# Mutating a minibinder against a bacterial BFN domain-containing protein

The target was a BFN domain-containing protein from bacteria.

Target sequence: MEEVTIDSIRVSLTNYQRVVILKLKSEDRYVPIWVGSNEADAIAIKLQKVSLPRPLTHDLIISLLNEVGVSIEYILIESLKEETFYAKIAIRKNNNIIFLDSRASDAIALSVRSQAPIFINEDVVEKASVTLDHEHEKALKKNENSDDISNFEKSEENKQRENLSDFVEFIDTLDLEGFGEN

Starting binder sequence: QNFFEKHEMYLGPLGRGSELQLEIYKRAREASIRFAEENGYSEKEKEEALQYLARVFNAKYEKYVERERRAQQ

Backbone model:
């Protein structure tokens, strides 16, 4: 099994579904895991060190484990079956290890609260991993510098892209400057 | 091929600030669809316009995330 870290939590801009991006420690490979919004928020709150006045469900689970004298040793993203990730939570009580079945999202939310390491089986990596390549990084950087030439291929019609030129002007009128106030 | 290109992802940490940026994006996307329809965009042109919006949004958000990282460290 391979150790991973949480690289980021992202949101689809078409359907607003959340994804946790795990990164292998040993190499430049990533495993995207679709998660529910509640679990994404639970993970993000801890990564951003946000304090809340009341415990979330995952905080309550940690408190319960502490009260009954057990701790999380690690989590394992064990298998991928029909696009569903299955996880195990390795719980230590004295000299015994107990394995609980869990959704990957819940296991990850508990790992950030217990500081337990996250492992992933190699066959899951082989089925689900992606790489971050130069073309992806070029595309991200070009968004800022190549708005004129991005997805609109340079054709004879594109020299006179008045419809999309109108859209570019329209976008400039939208208030996207709300960033940074939190 | 590339997961990140296929899924047009909004980059950056989730949390209180990201919910506000997602709300801004949702409103901008709805306004962009209305603009495209009012100006007779084809379905292909509408798709291209929304991809452009997503890239503009991500570019601005990437700068925001970097500022928040420094503030939280």
């Amino acid at each position: 099994m391979e150790e991973v870290t949480i690289d980021s939590i992202r949101v689809s801009l078409t359907n607003y579904q959340r994804v946790v991006i795990l990164k292998l420690k040993s190499e430049d490979r990533y495993v995207p895991i679709w998660v529910g919004s509640n679990e994404a928020d639970a993970i993000a709150i801890k990564l951003q060190k946000v304090s809340l006045p009341r415990p979330l469900t995952h905080d309550l689970i940690i408190s319960l484990l502490n009260e009954v004298g057990v701790s999380i040793e690690y989590i394992l993203i064990e298998s991928l079956k029909e696009e569903t990730f299955y996880a195990k939570i390795a719980i230590r009580k004295n000299n015994n290890i107990i394995f609980l079945d869990s959704r990957a999202s819940d296991a990850i939310a508990l790992s950030v609260r217990s500081q337990a390491p996250i492992f992933i089986n190699e066959d899951v990596v082989e089925k689900a991993s992606v790489t971050l390549d130069h073309e992806h990084e070029k595309a991200l950087k070009k968004n800022e510098n190549s708005d004129d030439i991005s997805n609109f291929e340079k054709s004879e019609e594109n020299k006179q892209r008045e419809n999309l030129s109108d859209f570019v002007e329209f976008i400039d009128t939208l208030d996207l400057e709300g960033f940074g106030e939190n | 091929q590339n997961f990140f290109e296929k899924h047009e992802m909004y980059l950056g940490p989730l949390g209180r600030g990201s919910e506000l940026q997602l709300e801004i994006y949702k409103r901008a996307r709805e306004a962009s669809i209305r603009f495209a329809e009012e100006n007779g965009y084809s379905e292909k042109e509408k798709e291209e316009a929304l991809q452009y919006l997503a890239r503009v949004f991500n570019a601005k958000y990437e700068k925001y995330v970097e500022r928040e990282r420094r503030a939280q460290q």

All structures and changes in binding described here came from computation, and none was measured.

## E19H/Y25R

Both mutations fell in the binder's second helix, where E19 sat near the like-charged target residue D41 and Y25 lay against the target's L13 and Y16. In predicted binding, the E19H/Y25R mutant underperformed its parent, the starting design, which was retained. No reliable pose emerged, so the new contacts were unknown. Losing the aromatic ring may have outweighed any relief of charge repulsion, but the two effects could not be separated.

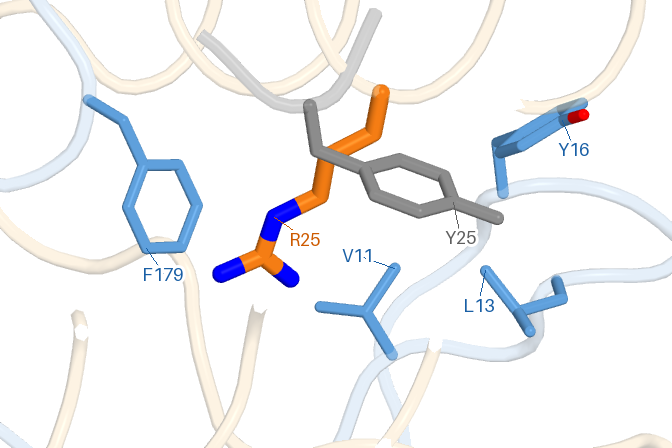
Y25R near target V11, L13, Y16 and F179, with the old side chain in gray, the new one in orange and target residues in blue. Dashes in these pictures mark polar contacts in a single prediction; the discussion ignores those that don't recur across predictions.

## L14I/Q21A

L14, in a binder loop, only grazed target Q48, while Q21 in the second helix rested on target F179. L14I/Q21A made the binder bind better in the prediction, and this mutant became the parent. I14 formed backbone hydrogen bonds with target I9 and Q48 and nestled against I9, V11 and A44, while A21 still reached F179. Beta-branched isoleucine favors an extended backbone and may have helped it pair with the target's strand, though A21 could also have contributed.

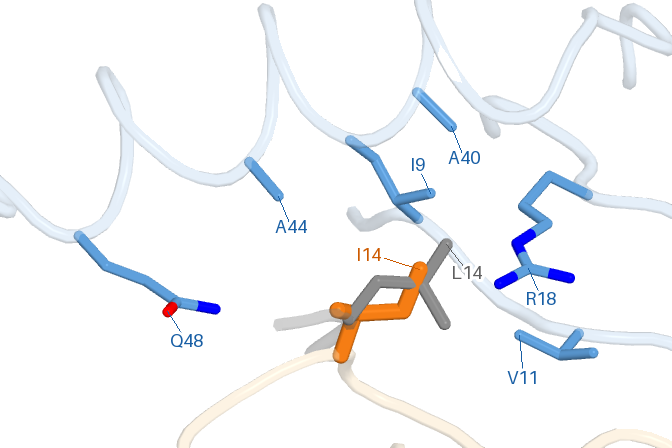
L14I with target I9, V11, R18, A40, A44 and Q48.

## F57L

F57, in the binder's third helix, touched L176 and F179 in the target's C-terminal tail. Set against the parent, F57L was a weaker predicted binder and was dropped. Leucine kept the contact with L176 but lost F179, suggesting that the larger ring was needed to span these hydrophobic side chains.

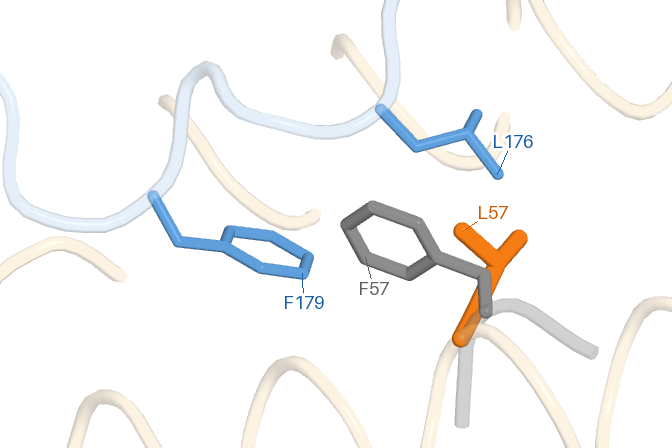
F57L beside target L176 and F179.

## G12M/L20K

G12, in the binder's short strand, made only glancing contact with target I9 and R10, and L20 in the second helix touched target F179. The G12M/L20K pair strengthened the modelled interaction and was carried forward. M12 hydrogen-bonded to target V11, backbone to backbone, and lay against V11 and L13, while K20 preserved the F179 contact. Methionine plausibly covered a hydrophobic patch that glycine could not, although neither mutation was tested alone.

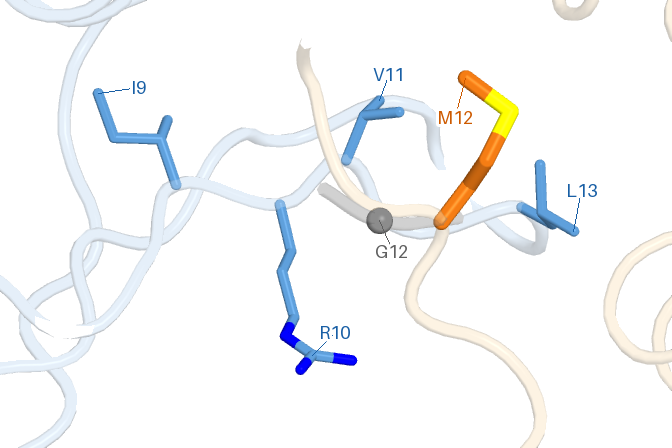
G12M alongside target I9, R10, V11 and L13.

## L22A

L22, in the binder's second helix, leaned on target Y16. The L22A mutant's computed binding fell far below the parent's, so leucine stayed. Alanine made no lasting contact, binder Y25 and K26 also let go of Y16, and Y25 lost its hydrogen bond to the backbone of target L13. The leucine's bulk probably held this whole cluster together.

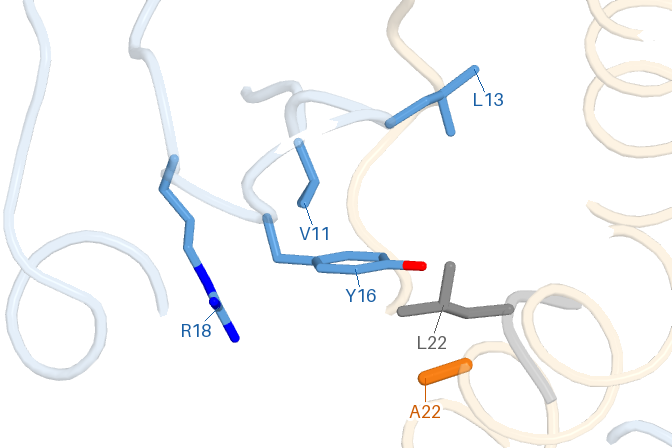
L22A near target V11, L13, Y16 and R18.

## F4Y/F35G

F4 in the binder's first helix touched target Y30 and V130, and F35 in the second lay against target D166, F167 and F170. With F4Y/F35G, the binder was expected to bind about as well as before, and the parent was kept. Y4 met target I21 and V130, while G35 had no stable partner. The pose shifted and binder E62 gained a salt bridge to target R10, so new contacts may have offset the missing ring.

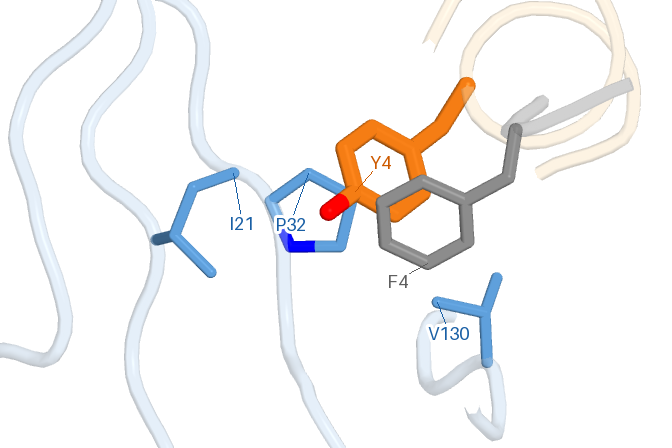
F4Y with target I21, P32 and V130, the old binder overlaid on the new pose.

## M12L/I14D

Binder M12 and I14 paired with the backbone of target V11 and I9, respectively, and together covered I9, R10, V11 and L13. Compared with the parent, M12L/I14D was a weaker binder in the model and was set aside. Both backbone pairings vanished, leaving L12 without a steady partner and D14 touching only target Q48. A carboxylate likely suited this largely hydrophobic stretch poorly, though the branched leucine may have shared the blame.

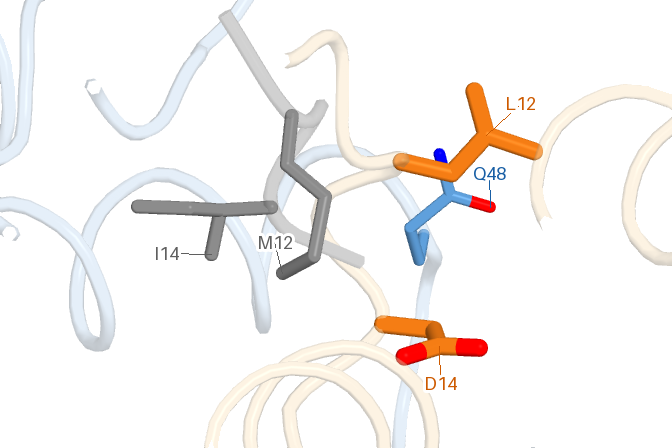
I14D and M12L with target Q48, the old binder overlaid on the new pose.

## M12D/Y52E

Binder M12 rested on target V11 and L13, and Y52 in the third helix on target F167, V168 and I171. The effect of M12D/Y52E was to weaken the predicted interaction, and the parent stood. D12 still touched V11 and formed a salt bridge with target R18, but it lost the backbone pairing and sat near the like-charged target D41. E52 scarcely reached the tyrosine's former partners. Either acid could have done the harm by giving up hydrophobic contact.

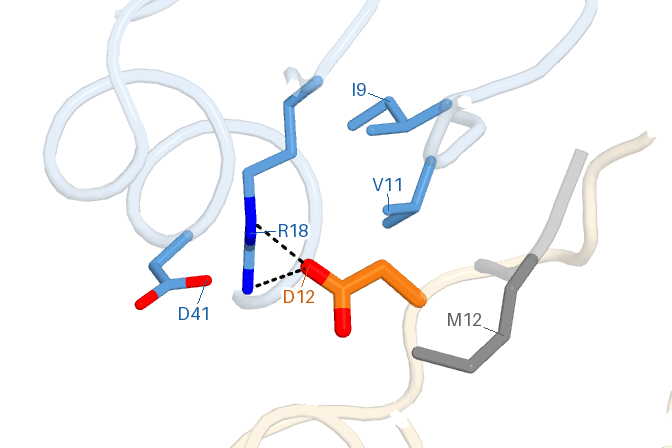
M12D with target I9, V11, R18 and D41, the old binder overlaid on the new pose.

## E8Q/A49G

E8 in the binder's first helix had no consistent target contact, while A49 in the third touched target F167. The E8Q/A49G mutant's predicted binding paralleled the parent's, and it was not adopted. Q8 reached target H136, and G49 only brushed F167 and I171. Nearby, binder Y52 and L53 lost F167 as binder A36 gained it, so the contacts seemed to be redistributed with little net effect.

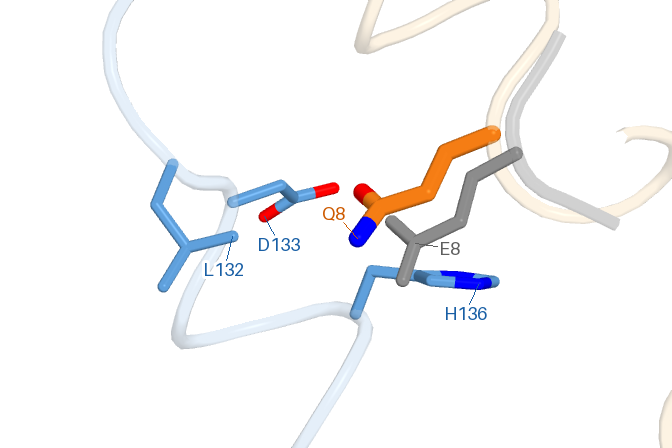
E8Q near target L132, D133 and H136.

## F35Q/A49Y

Binder F35 and A49 both touched target F167, with F35 also reaching D166 and F170. F35Q/A49Y made no appreciable difference to computed binding, so the parent remained. In a shifted pose, Q35 hydrogen-bonded to the backbone of target N163 and Y49 lay against target L164. As with F4Y/F35G, the binder apparently absorbed the loss of F35 by settling differently.

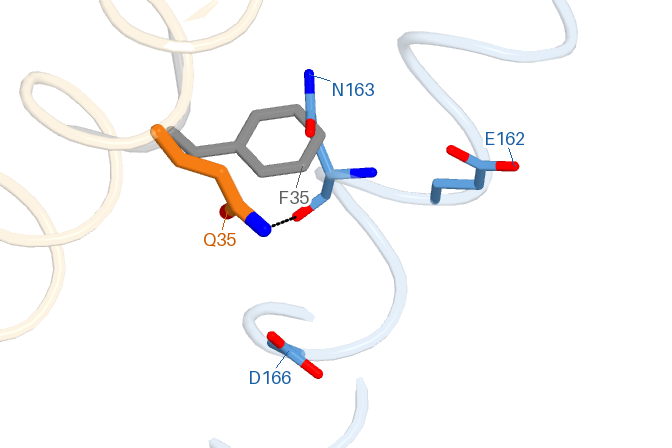
F35Q with target E162, N163 and D166, the old binder overlaid on the new pose.

## M12Y

In the parent, M12 joined the binder's strand to the backbone of target V11 and touched V11 and L13. Against that parent, M12Y was predicted to be a far weaker binder and was discarded. Yet Y12 made extensive contact, touching target I9, R10, V11, R18, A40, D41 and A44 and hydrogen-bonding to D41 and Q48. Its backbone now paired with I9, and binder E8 replaced Y10 as the backbone partner of target L13. The bulky ring probably pulled the strand into a less favorable register, a reminder that a well-connected residue can still spoil an interface.

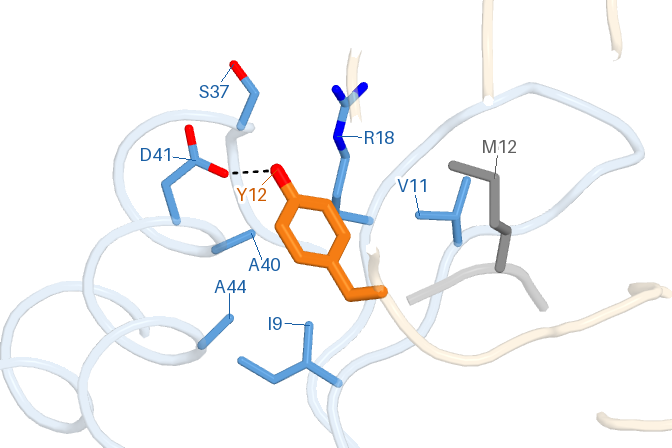
M12Y with target I9, V11, R18, S37, A40, D41 and A44, the old binder overlaid on the new pose.

## E5Q/Y41K

E5 in the binder's first helix had no regular partner. Y41, in the loop after the second helix, touched target N163 and F167 and hydrogen-bonded to their backbones. E5Q/Y41K left the predicted strength of the interaction essentially alone and was not kept. Q5 met target H136, and K41 formed a salt bridge with target D166, which may have compensated for the tyrosine's lost contacts.

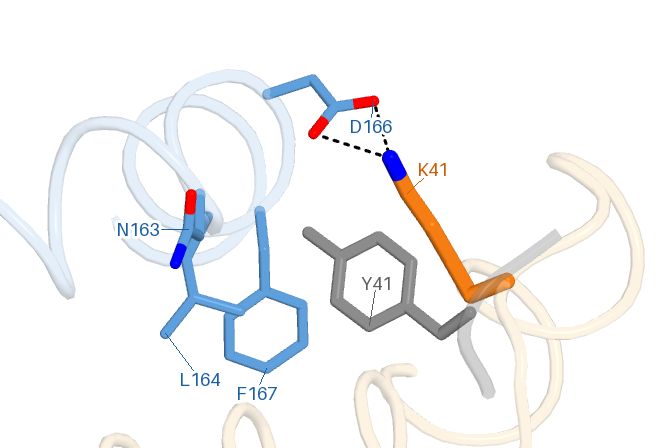
Y41K beside target N163, L164, D166 and F167.

## Y41Q/Y61F

Binder Y41 engaged target N163 and F167, while Y61 in the third helix rested on target F179. The Y41Q/Y61F mutant roughly matched the parent in modelled binding and did not replace it. Q41 made no persistent contact, whereas F61 stayed on F179. This suggested that the loop tyrosine was dispensable and that position 61 could do without its hydroxyl group.

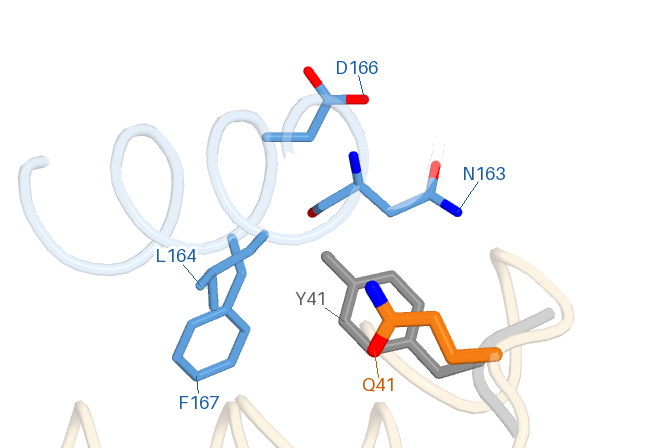
Y41Q beside target N163, L164, D166 and F167.

## E8G

E8 sat toward the end of the binder's first helix, with no lasting hold on the target. E8G improved the binder's predicted binding, and the mutant became the parent. Glycine made no steady contact either, so the contacts did not explain the gain. Extra backbone freedom just before the strand was one possibility. Simple removal of the charge seemed less likely, because E8Q/A49G had brought no benefit.

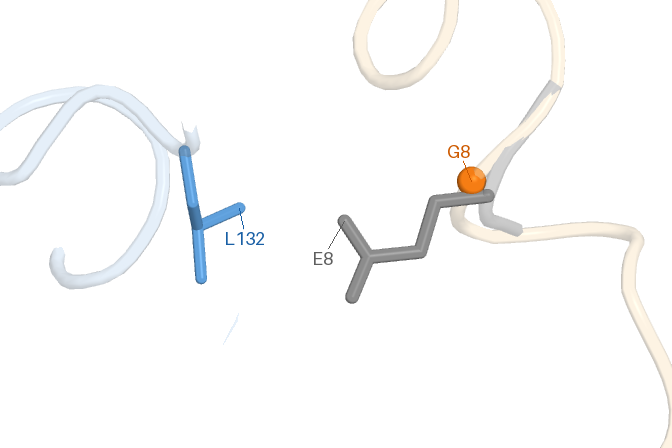
E8G near target L132.

## Y10F/N39K

Y10, at the end of the binder's first helix, paired with the backbone of target L13 and touched T14. N39 in the second helix only skimmed target R161 and D166. Set against the new parent, Y10F/N39K was an equivalent binder by prediction and was not taken forward. F10 kept the same contacts, which evidently needed no hydroxyl. K39 gained a salt bridge to D166, but binder Y41 lost its hydrogen bond to that residue, perhaps making an even trade.

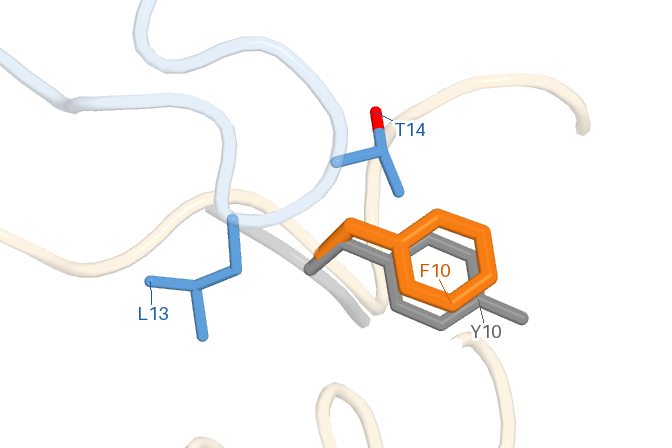
Y10F with target L13 and T14.

## F3V/K44D

F3 in the binder's first helix sat among target I21, P32, W34 and V130, and K44 in the third formed a salt bridge with target E157. Together, F3V/K44D weakened the computed interaction and were rejected. Neither new residue held a stable contact. Valine was probably too short for the hydrophobic patch, and aspartate had the same charge as E157, so either change could have accounted for the decline.

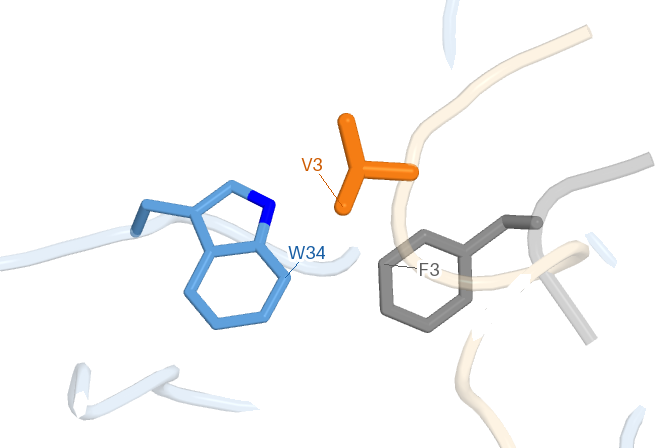
F3V with target W34, the old binder overlaid on the new pose.

## E45D/Y64F

In the binder's third helix, E45 formed a salt bridge with target R161, and Y64 lay over target F179 and G180. The E45D/Y64F mutant's predicted binding was on a par with that of the parent, which was retained. The shorter D45 gave up the salt bridge and touched target L164, while F64 kept the tyrosine's partners. Neither the bridge nor the hydroxyl appeared to be essential.

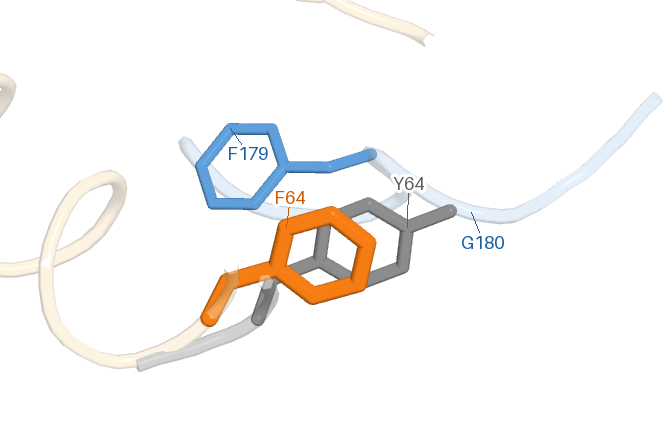
Y64F against target F179 and G180.

## E8G/G12M/L14I/L20K/Q21A

The best design overall combined L14I/Q21A, G12M/L20K and E8G. It was predicted to bind far better than the starting design, and its interface was modelled with confidence.

Final binder sequence: QNFFEKHGMYLMPIGRGSEKALEIYKRAREASIRFAEENGYSEKEKEEALQYLARVFNAKYEKYVERERRAQQ

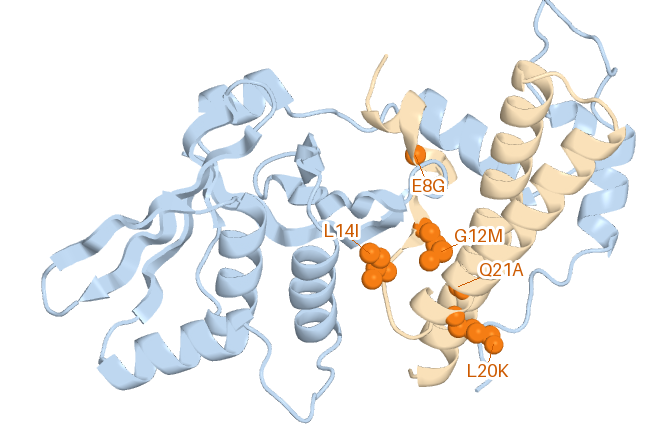
The whole final complex, with the target in pale blue, the binder in pale orange and the side chains that differ from the start as orange spheres.

## What this target wants from a binder

The predictions favored a binder that paired its backbone with the target in a particular register: binder position 10 with target L13, 12 with V11, and 14 with I9. Flexible, hydrophobic methionine at 12 and beta-branched isoleucine at 14 served best among the residues tried. Glycine was preferred at 8, although no direct contact accounted for it.

Around this pairing, the models favored large hydrophobic side chains. The clearest cases, each tested by a single mutation, were binder L22 against target Y16 and binder F57 against target L176 and F179. Double mutants pointed less firmly to aromatic rings at binder position 3 for the patch around target W34, at 25 for target L13 and Y16, and at 52 for target F167, V168 and I171. Binder K20 and A21 belonged to the best design, but their own contributions were never isolated.

Binder positions 4, 5, 35, 39, 41, 45 and 49 tolerated the paired substitutions tried, and phenylalanine could stand in for tyrosine at 10, 61 and 64. Mutants that added a salt bridge to target D166 brought no predicted gain. The changes to avoid, according to the predictions, were shrinking the hydrophobic anchors, replacing them with charged residues, and placing a bulky ring at position 12, where it shifted the strand's register.